# Minibinder variants against a Bacteroidota DUF4288 protein

A leucine on one strand of the target, a DUF4288 domain-containing protein from Bacteroidota, sits where the two parts of this interface meet. The 90-residue starting minibinder pairs its first strand with that strand and rests its second helix on the leucine's side chain, with acidic target loops nearby.

Target sequence: MFQLNAHVLPSIDSSQFGKAKGAYAIIFINYADIDGAYALAKFYIEEDGWVIDEIEDEYLLFTSAEDVSDEYQQYYHEALETGYSMLFNCYEKDDLVD

Starting binder: SPPVRLFLGALRIRFEGDGRIRIRFDDPPPDLDEADYAAARAFLMEVPGVADVVVEADPAAGTVTVTVSVQDGVDVATVRSRIVRRLLEQ

Backbone model:
């Protein structure tokens, strides 16, 4: 199981456009090849209405669920079942973000 | 053979701009010894295209870092994929 981390901006066609200024994304990918995992993550992020600002070149490899923090256990198990999962930590305009 | 104890945790993996692969362990098993480090090195040295493996403990930070160097003229992305596959197959 891979965990990738990205900074993303709302696409103009997204329901988040004009609401969220951006988001920090955590992407779990159930795949055997890291280059494939990056390509899949890019595809899923863009399909969910985001423009990628940056995908971090540091990633996590989990060999078992026991190594995943309690906070992320549900996302890890979702990725095991469906092939992937994502969470977006959105922030709004500077005047509204805190 | 038994699993390599160092590689039983979450692994932070980064491709370095100098053609090295760095694996960081922020919470390694607390009772690792020199035999465990030697087993980790030997495990990765078996991967085709690996030139060297250095295992470094940082007792002050409580972390371990593994740095993998790739053989001259070998594609680093290929060796990276082999390493990840071997870690997943343990």
């Amino acid at each position: 199981m891979f965990q990738l981390n990205a900074h993303v901006l709302p696409s103009i066609d997204s329901s988040q456009f004009g609401k969220a200024k951006g988001a920090y994304a955590i992407i779990f990918i159930n795949y055997a090849d890291i280059d494939g995992a990056y390509a899949l993550a890019k595809f899923y992020i863009e399909e969910d209405g985001w423009v990628i600002d940056e995908i971090e070149d540091e990633y996590l490899l989990f060999t078992s669920a026991e190594d995943v923090s309690d906070e992320y256990q549900q996302y890890y198990h979702e990725a095991l079942e469906t092939g992937y999962s994502m969470l977006f930590n959105c922030y709004e305009k500077d005047d509204l973000v805190d | 053979s038994p699993p390599v104890r160092l590689f039983l945790g979450a692994l932070r993996i980064r491709f370095e701009g100098d053609g090295r692969i760095r694996i960081r362990f922020d919470d390694p098993p607390p009772d690792l010894d020199e035999a465990d480090y030697a087993a980790a090195r030997a495990f990765l040295m078996e991967v085709p295209g690996v030139a060297d493996v250095v295992v470094e403990a940082d007792p002050a930070a409580g972390t371990v870092t593994v740095t993998v160097s790739v053989q001259d003229g070998v594609d680093v992305a290929t060796v990276r994929s082999r390493i990840v596959r071997r870690l997943l197959e343990q």

Nothing here is measured: the structures and all effects on binding are computed predictions. Each variant changes one binder residue in the running best, which begins as the starting design.

## Variant 1: I13K

Binder I13, in the first strand, forms a backbone hydrogen bond with target Y59 and lies against Y59 and L61. With lysine here, predicted affinity decreases. No reliable bound pose emerges, probably because a charged group suits this hydrophobic patch poorly.

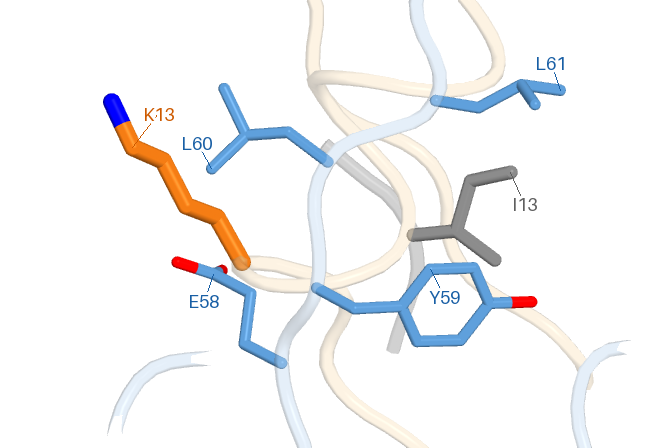
I13K laid onto the earlier pose, with the old side chain gray, the new one orange, and target E58, Y59, L60 and L61 blue. Only one of the repeated predictions is pictured each time, with dashes for its possible hydrogen bonds; a bond that most other predictions lack is treated as absent in the text.

## Variant 2: I13T

Threonine replaces the same isoleucine beside target Y59 and L61. Predicted affinity decreases, and the binder's placement becomes uncertain. Threonine keeps the branched shape that strands favor, so its polar hydroxyl or smaller size may be responsible.

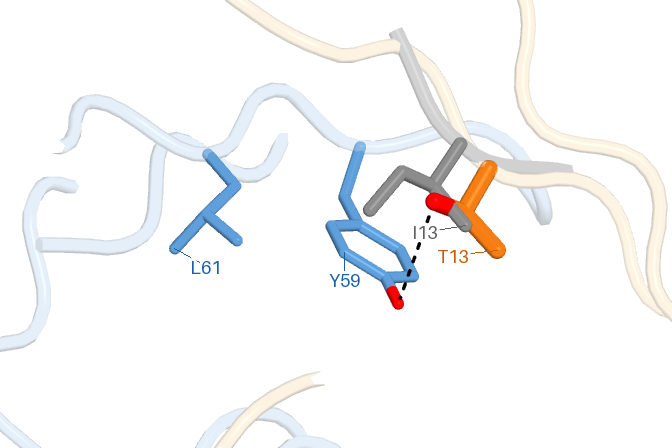
I13T beside target Y59 and L61.

## Variant 3: I13V

Valine removes one carbon from the side chain that meets target Y59 and L61. Predicted affinity is about the same, so I13 stays. V13 keeps the backbone bond and packing with Y59 but loses L61, while binder R24 gains a salt bridge to target E58. Valine and threonine are similar in shape, which points to polarity as threonine's problem.

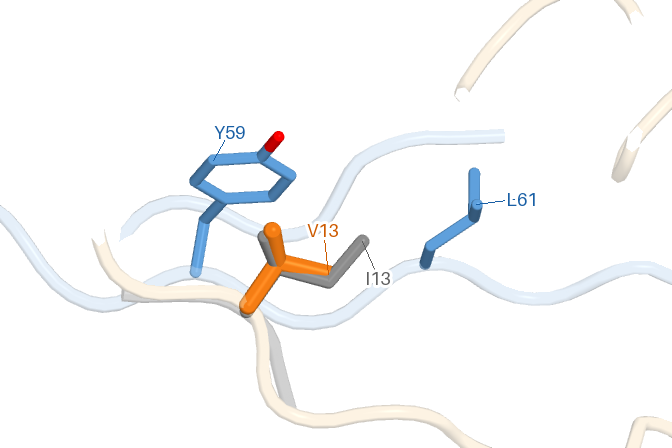
I13V with target Y59 and L61.

## Variant 4: V84W

In the binder's second helix, V84 contacts target F2 and L61. Changing it to tryptophan decreases predicted affinity and leaves no dependable model of the complex. The indole ring is probably too large for the space between helix and target.

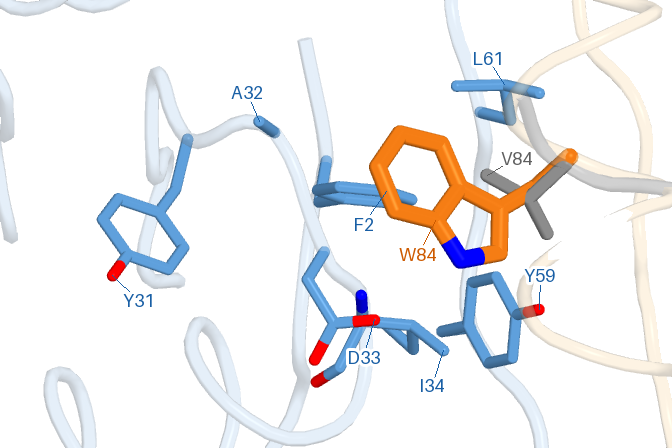
V84W among target residues including F2, I34, Y59 and L61.

## Variant 5: D26L

This change puts leucine in place of binder D26, a loop residue with no consistent target contact. Predicted affinity decreases, and the binder cannot be placed with confidence. The contacts do not explain this; the aspartate may help shape the binder's own loop.

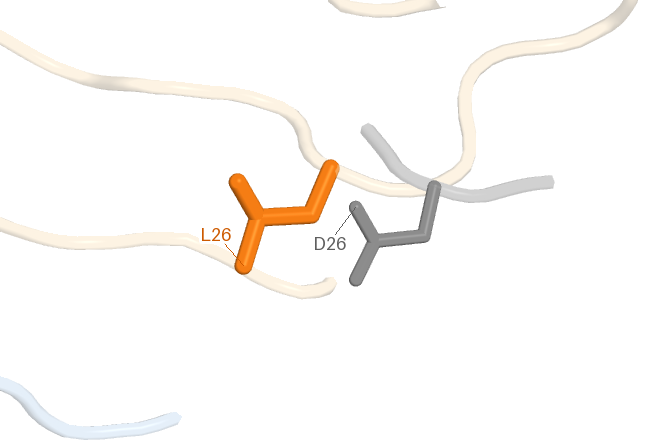
D26L, with no target residue near enough to draw.

## Variant 6: L87P

Binder L87 rests on target L61 near the end of the second helix. Proline at this position decreases predicted affinity, and no clear pose remains. Lacking a backbone NH, proline likely disrupts the helix that holds several side chains against the target.

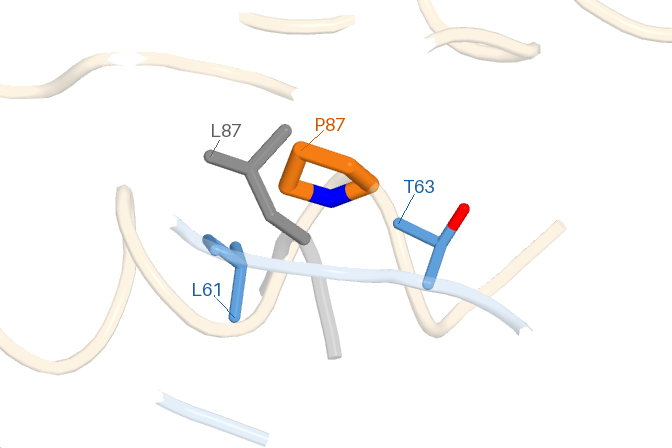
L87P near target L61 and T63.

## Variant 7: R12K

Binder R12, in the first strand, lies across target E58 and L60 and forms a salt bridge with E58. Lysine leaves predicted affinity essentially unchanged, and R12 is retained. K12 touches both residues without the salt bridge, while binder R24 forms one with E58, which may compensate.

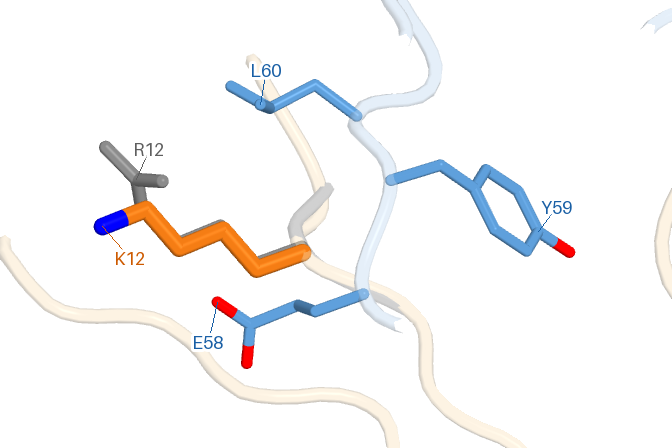
R12K alongside target E58, Y59 and L60.

## Variant 8: I13R

Arginine takes the place of binder I13, which packs against target Y59 and L61. The result is a decrease in predicted affinity, with no trustworthy pose. As with lysine, a long charged side chain seems a poor substitute for compact hydrophobic packing.

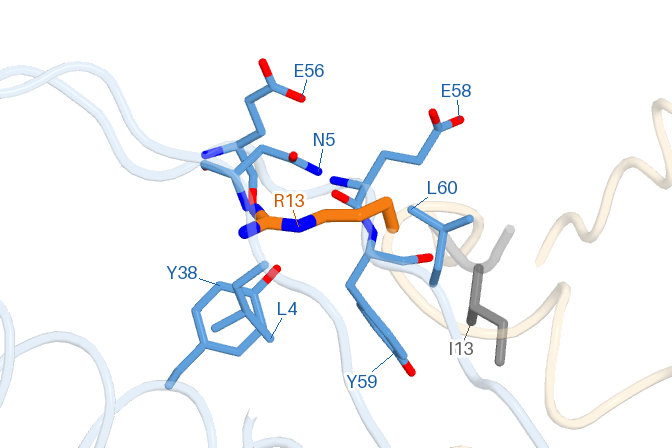
I13R laid onto the earlier pose, near target residues including Y38, E56, E58 and Y59.

## Variant 9: L88V

Binder L88, at the end of the second helix, touches target L61. With valine, predicted affinity holds about level, and the running best keeps leucine. V88 still reaches L61, suggesting that a smaller hydrophobic side chain is enough here.

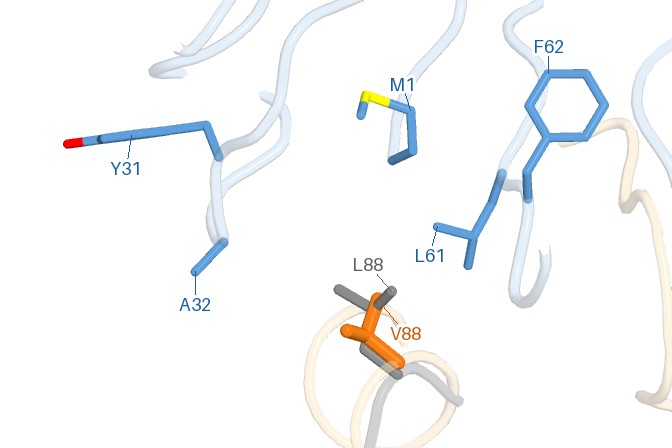
L88V with target M1, Y31, A32, L61 and F62.

## Variant 10: F15R

Binder F15 sits in the first strand without a lasting target contact. With arginine, predicted affinity increases sharply, and this variant becomes the running best.

R15 forms a salt bridge with target D35, lies against Y38, D57 and Y59, and makes a backbone hydrogen bond with D57. Binder R24 also gains a salt bridge to target E58. The likely benefit is a long, positive side chain that reaches an acidic patch, together with longer backbone pairing.

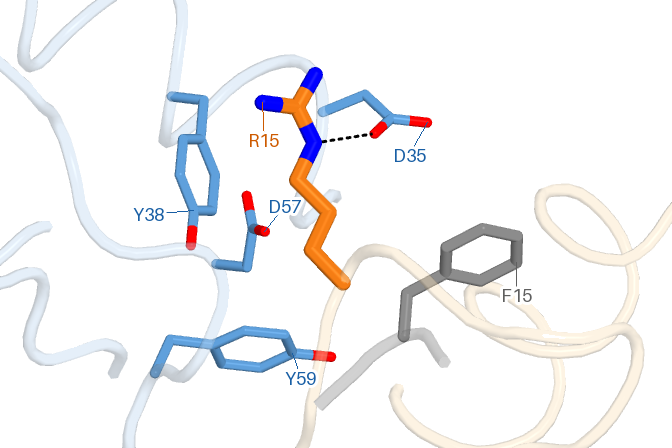
F15R with target D35, Y38, D57 and Y59.

## Variant 11: L88G

On the F15R background, glycine replaces binder L88, which contacts target L61. Predicted affinity decreases. G88 only grazes target T63, although binder E16 gains a backbone hydrogen bond to target D57. Unlike valine, glycine offers no hydrophobic side chain, and it may also loosen the helix end.

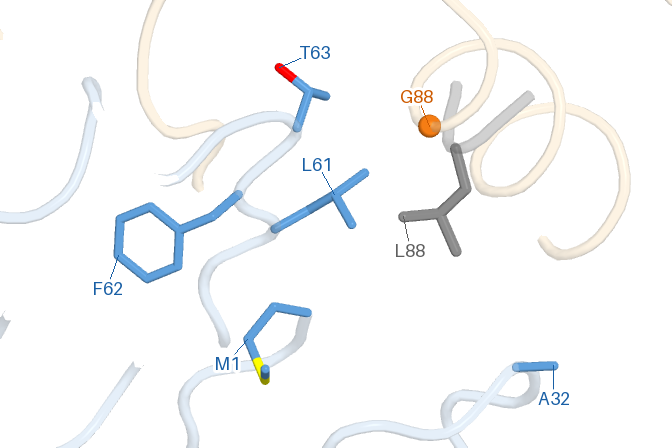
L88G near target M1, A32, L61, F62 and T63.

## Variant 12: R80F

Binder R80, in the second helix, forms a salt bridge with target D35. Predicted affinity decreases when it becomes phenylalanine. F80 makes only marginal contact with target I34, and binder R15 loses its packing against target Y38 and D57 and its backbone bond to D57. This acidic region appears to prefer a positive charge, which may also help keep the neighboring strand seated.

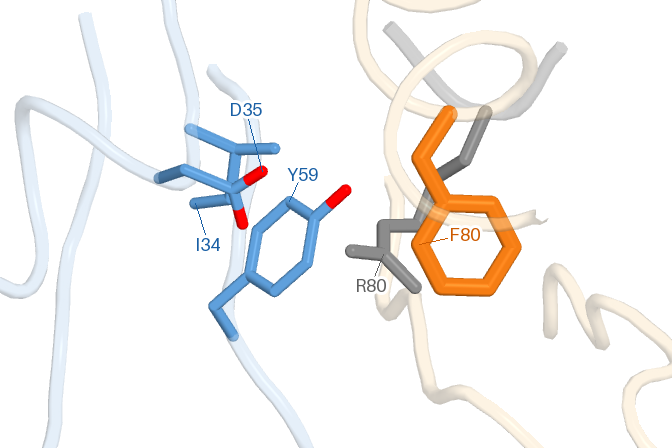
R80F beside target I34, D35 and Y59.

## Variant 13: I13R with F15R present

Arginine again replaces binder I13, which in the running best still bonds to the target Y59 backbone and contacts Y59 and L61. Predicted affinity decreases steeply, and the pose is unresolved. The contacts from R15 evidently do not make up for a charge on this hydrophobic patch, although the two positions are only two residues apart.

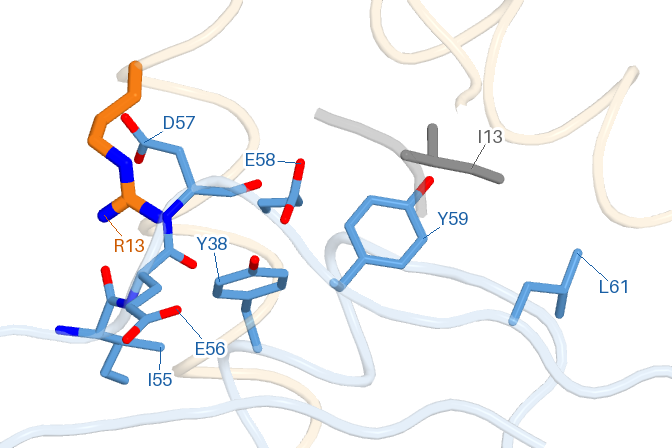
I13R laid onto the earlier pose, near target residues including Y38, D57, Y59 and L61.

## Variant 14: L87I

Binder L87, which leans on target L61, changes to its isomer isoleucine. Predicted affinity increases, making F15R/L87I the running best.

I87 itself only brushes target L61 and T63. Elsewhere, binder G9 gains a backbone hydrogen bond to target T63, and binder L11 and R14 pack against target L61 and E58, respectively. Binder R15 gives up its D35 salt bridge, its Y38 contact and its backbone pairing with D57. The altered branching may let the binder settle differently, though this mix of gains and losses gives no single explanation.

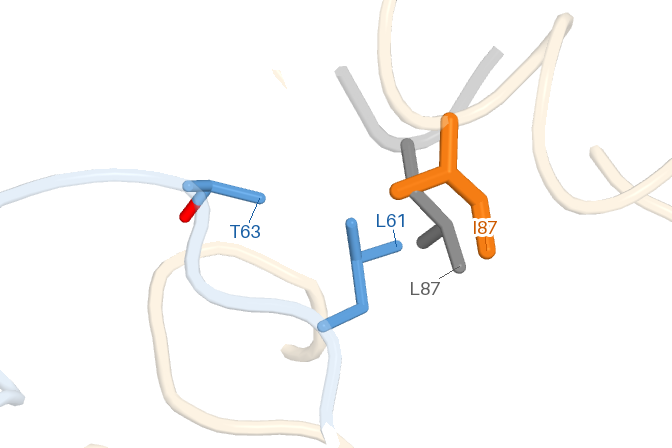
L87I with target L61 and T63.

## Variant 15: R14P

In the running best, first-strand residue R14 lies against target E58 and forms a salt bridge with it. Proline brings a large decrease in predicted affinity.

P14 makes only faint contact with target D57, E58 and Y59. The bond from binder G9 to target T63 disappears, as do the salt bridges from binder R15 and R80 to target D57. R15 does recover backbone pairing with D57 and contact with target Y38 and Y59. Proline probably distorts the pairing strand as well as removing a useful charge.

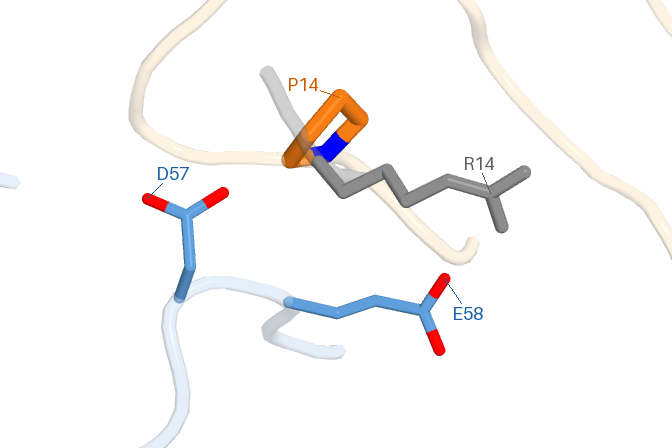
R14P next to target D57 and E58.

## Variant 16: V84S

Serine replaces binder V84, which in the F15R/L87I design contacts target F2. Predicted affinity increases greatly, and the change is carried forward.

S84 keeps the F2 contact and adds a hydrogen bond to target Y59. Along the helix, binder R85, I87 and L88 gain packing against target A32, L61 and F2, respectively, while binder L11 loses its packing against L61. A small side chain plausibly lets the helix sit closer while its hydroxyl finds a partner, which also fits the result with bulky tryptophan.

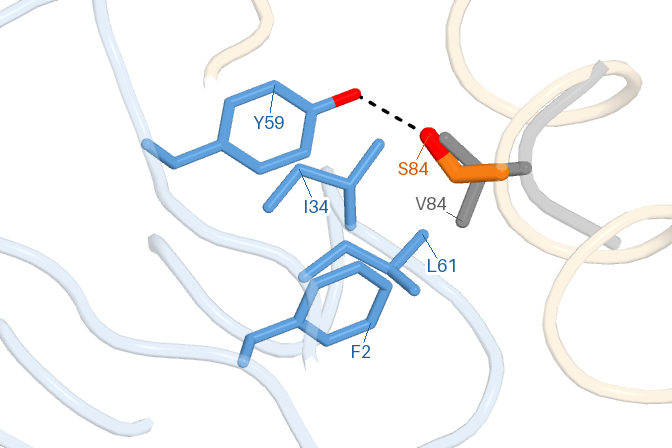
V84S among target F2, I34, Y59 and L61.

## Final design: F15R/V84S/L87I

The best design overall carries F15R/V84S/L87I. Its predicted affinity is far above that of the start, and its interface is modelled with confidence.

Final binder: SPPVRLFLGALRIRREGDGRIRIRFDDPPPDLDEADYAAARAFLMEVPGVADVVVEADPAAGTVTVTVSVQDGVDVATVRSRISRRILEQ

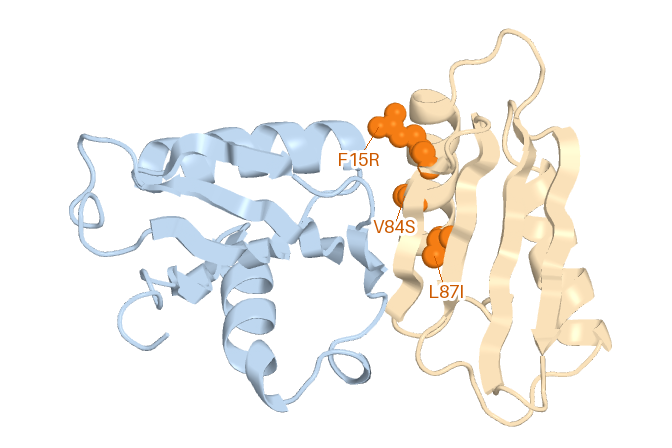
The whole final complex, with the target pale blue, the binder pale orange, and the side chains of F15R/V84S/L87I as orange spheres.

## What this target wants from a binder

The predictions favor a binder strand paired along the target, with backbone hydrogen bonds from binder G9, L11, I13 and R15 to target T63, L61, Y59 and D57, respectively. Position 13 calls for a compact hydrophobic residue, isoleucine or valine.

They also favor positive charge facing the acidic residues. In the final model, binder R12 and R24 pair with target E58, R15 with D57, and R80 with D35 and D57. Lysine serves about as well as arginine at position 12.

On the binder helix, the preference is for a small hydrogen-bonding serine at 84, isoleucine over leucine at 87, and leucine or valine at 88, together covering target F2 and L61.

The predictions argue against polar or charged residues at binder position 13, tryptophan at 84, phenylalanine at 80, glycine at 88, and proline at 14 or 87. Leucine at 26 is also disfavored, so a residue without a regular target contact is not necessarily free to change.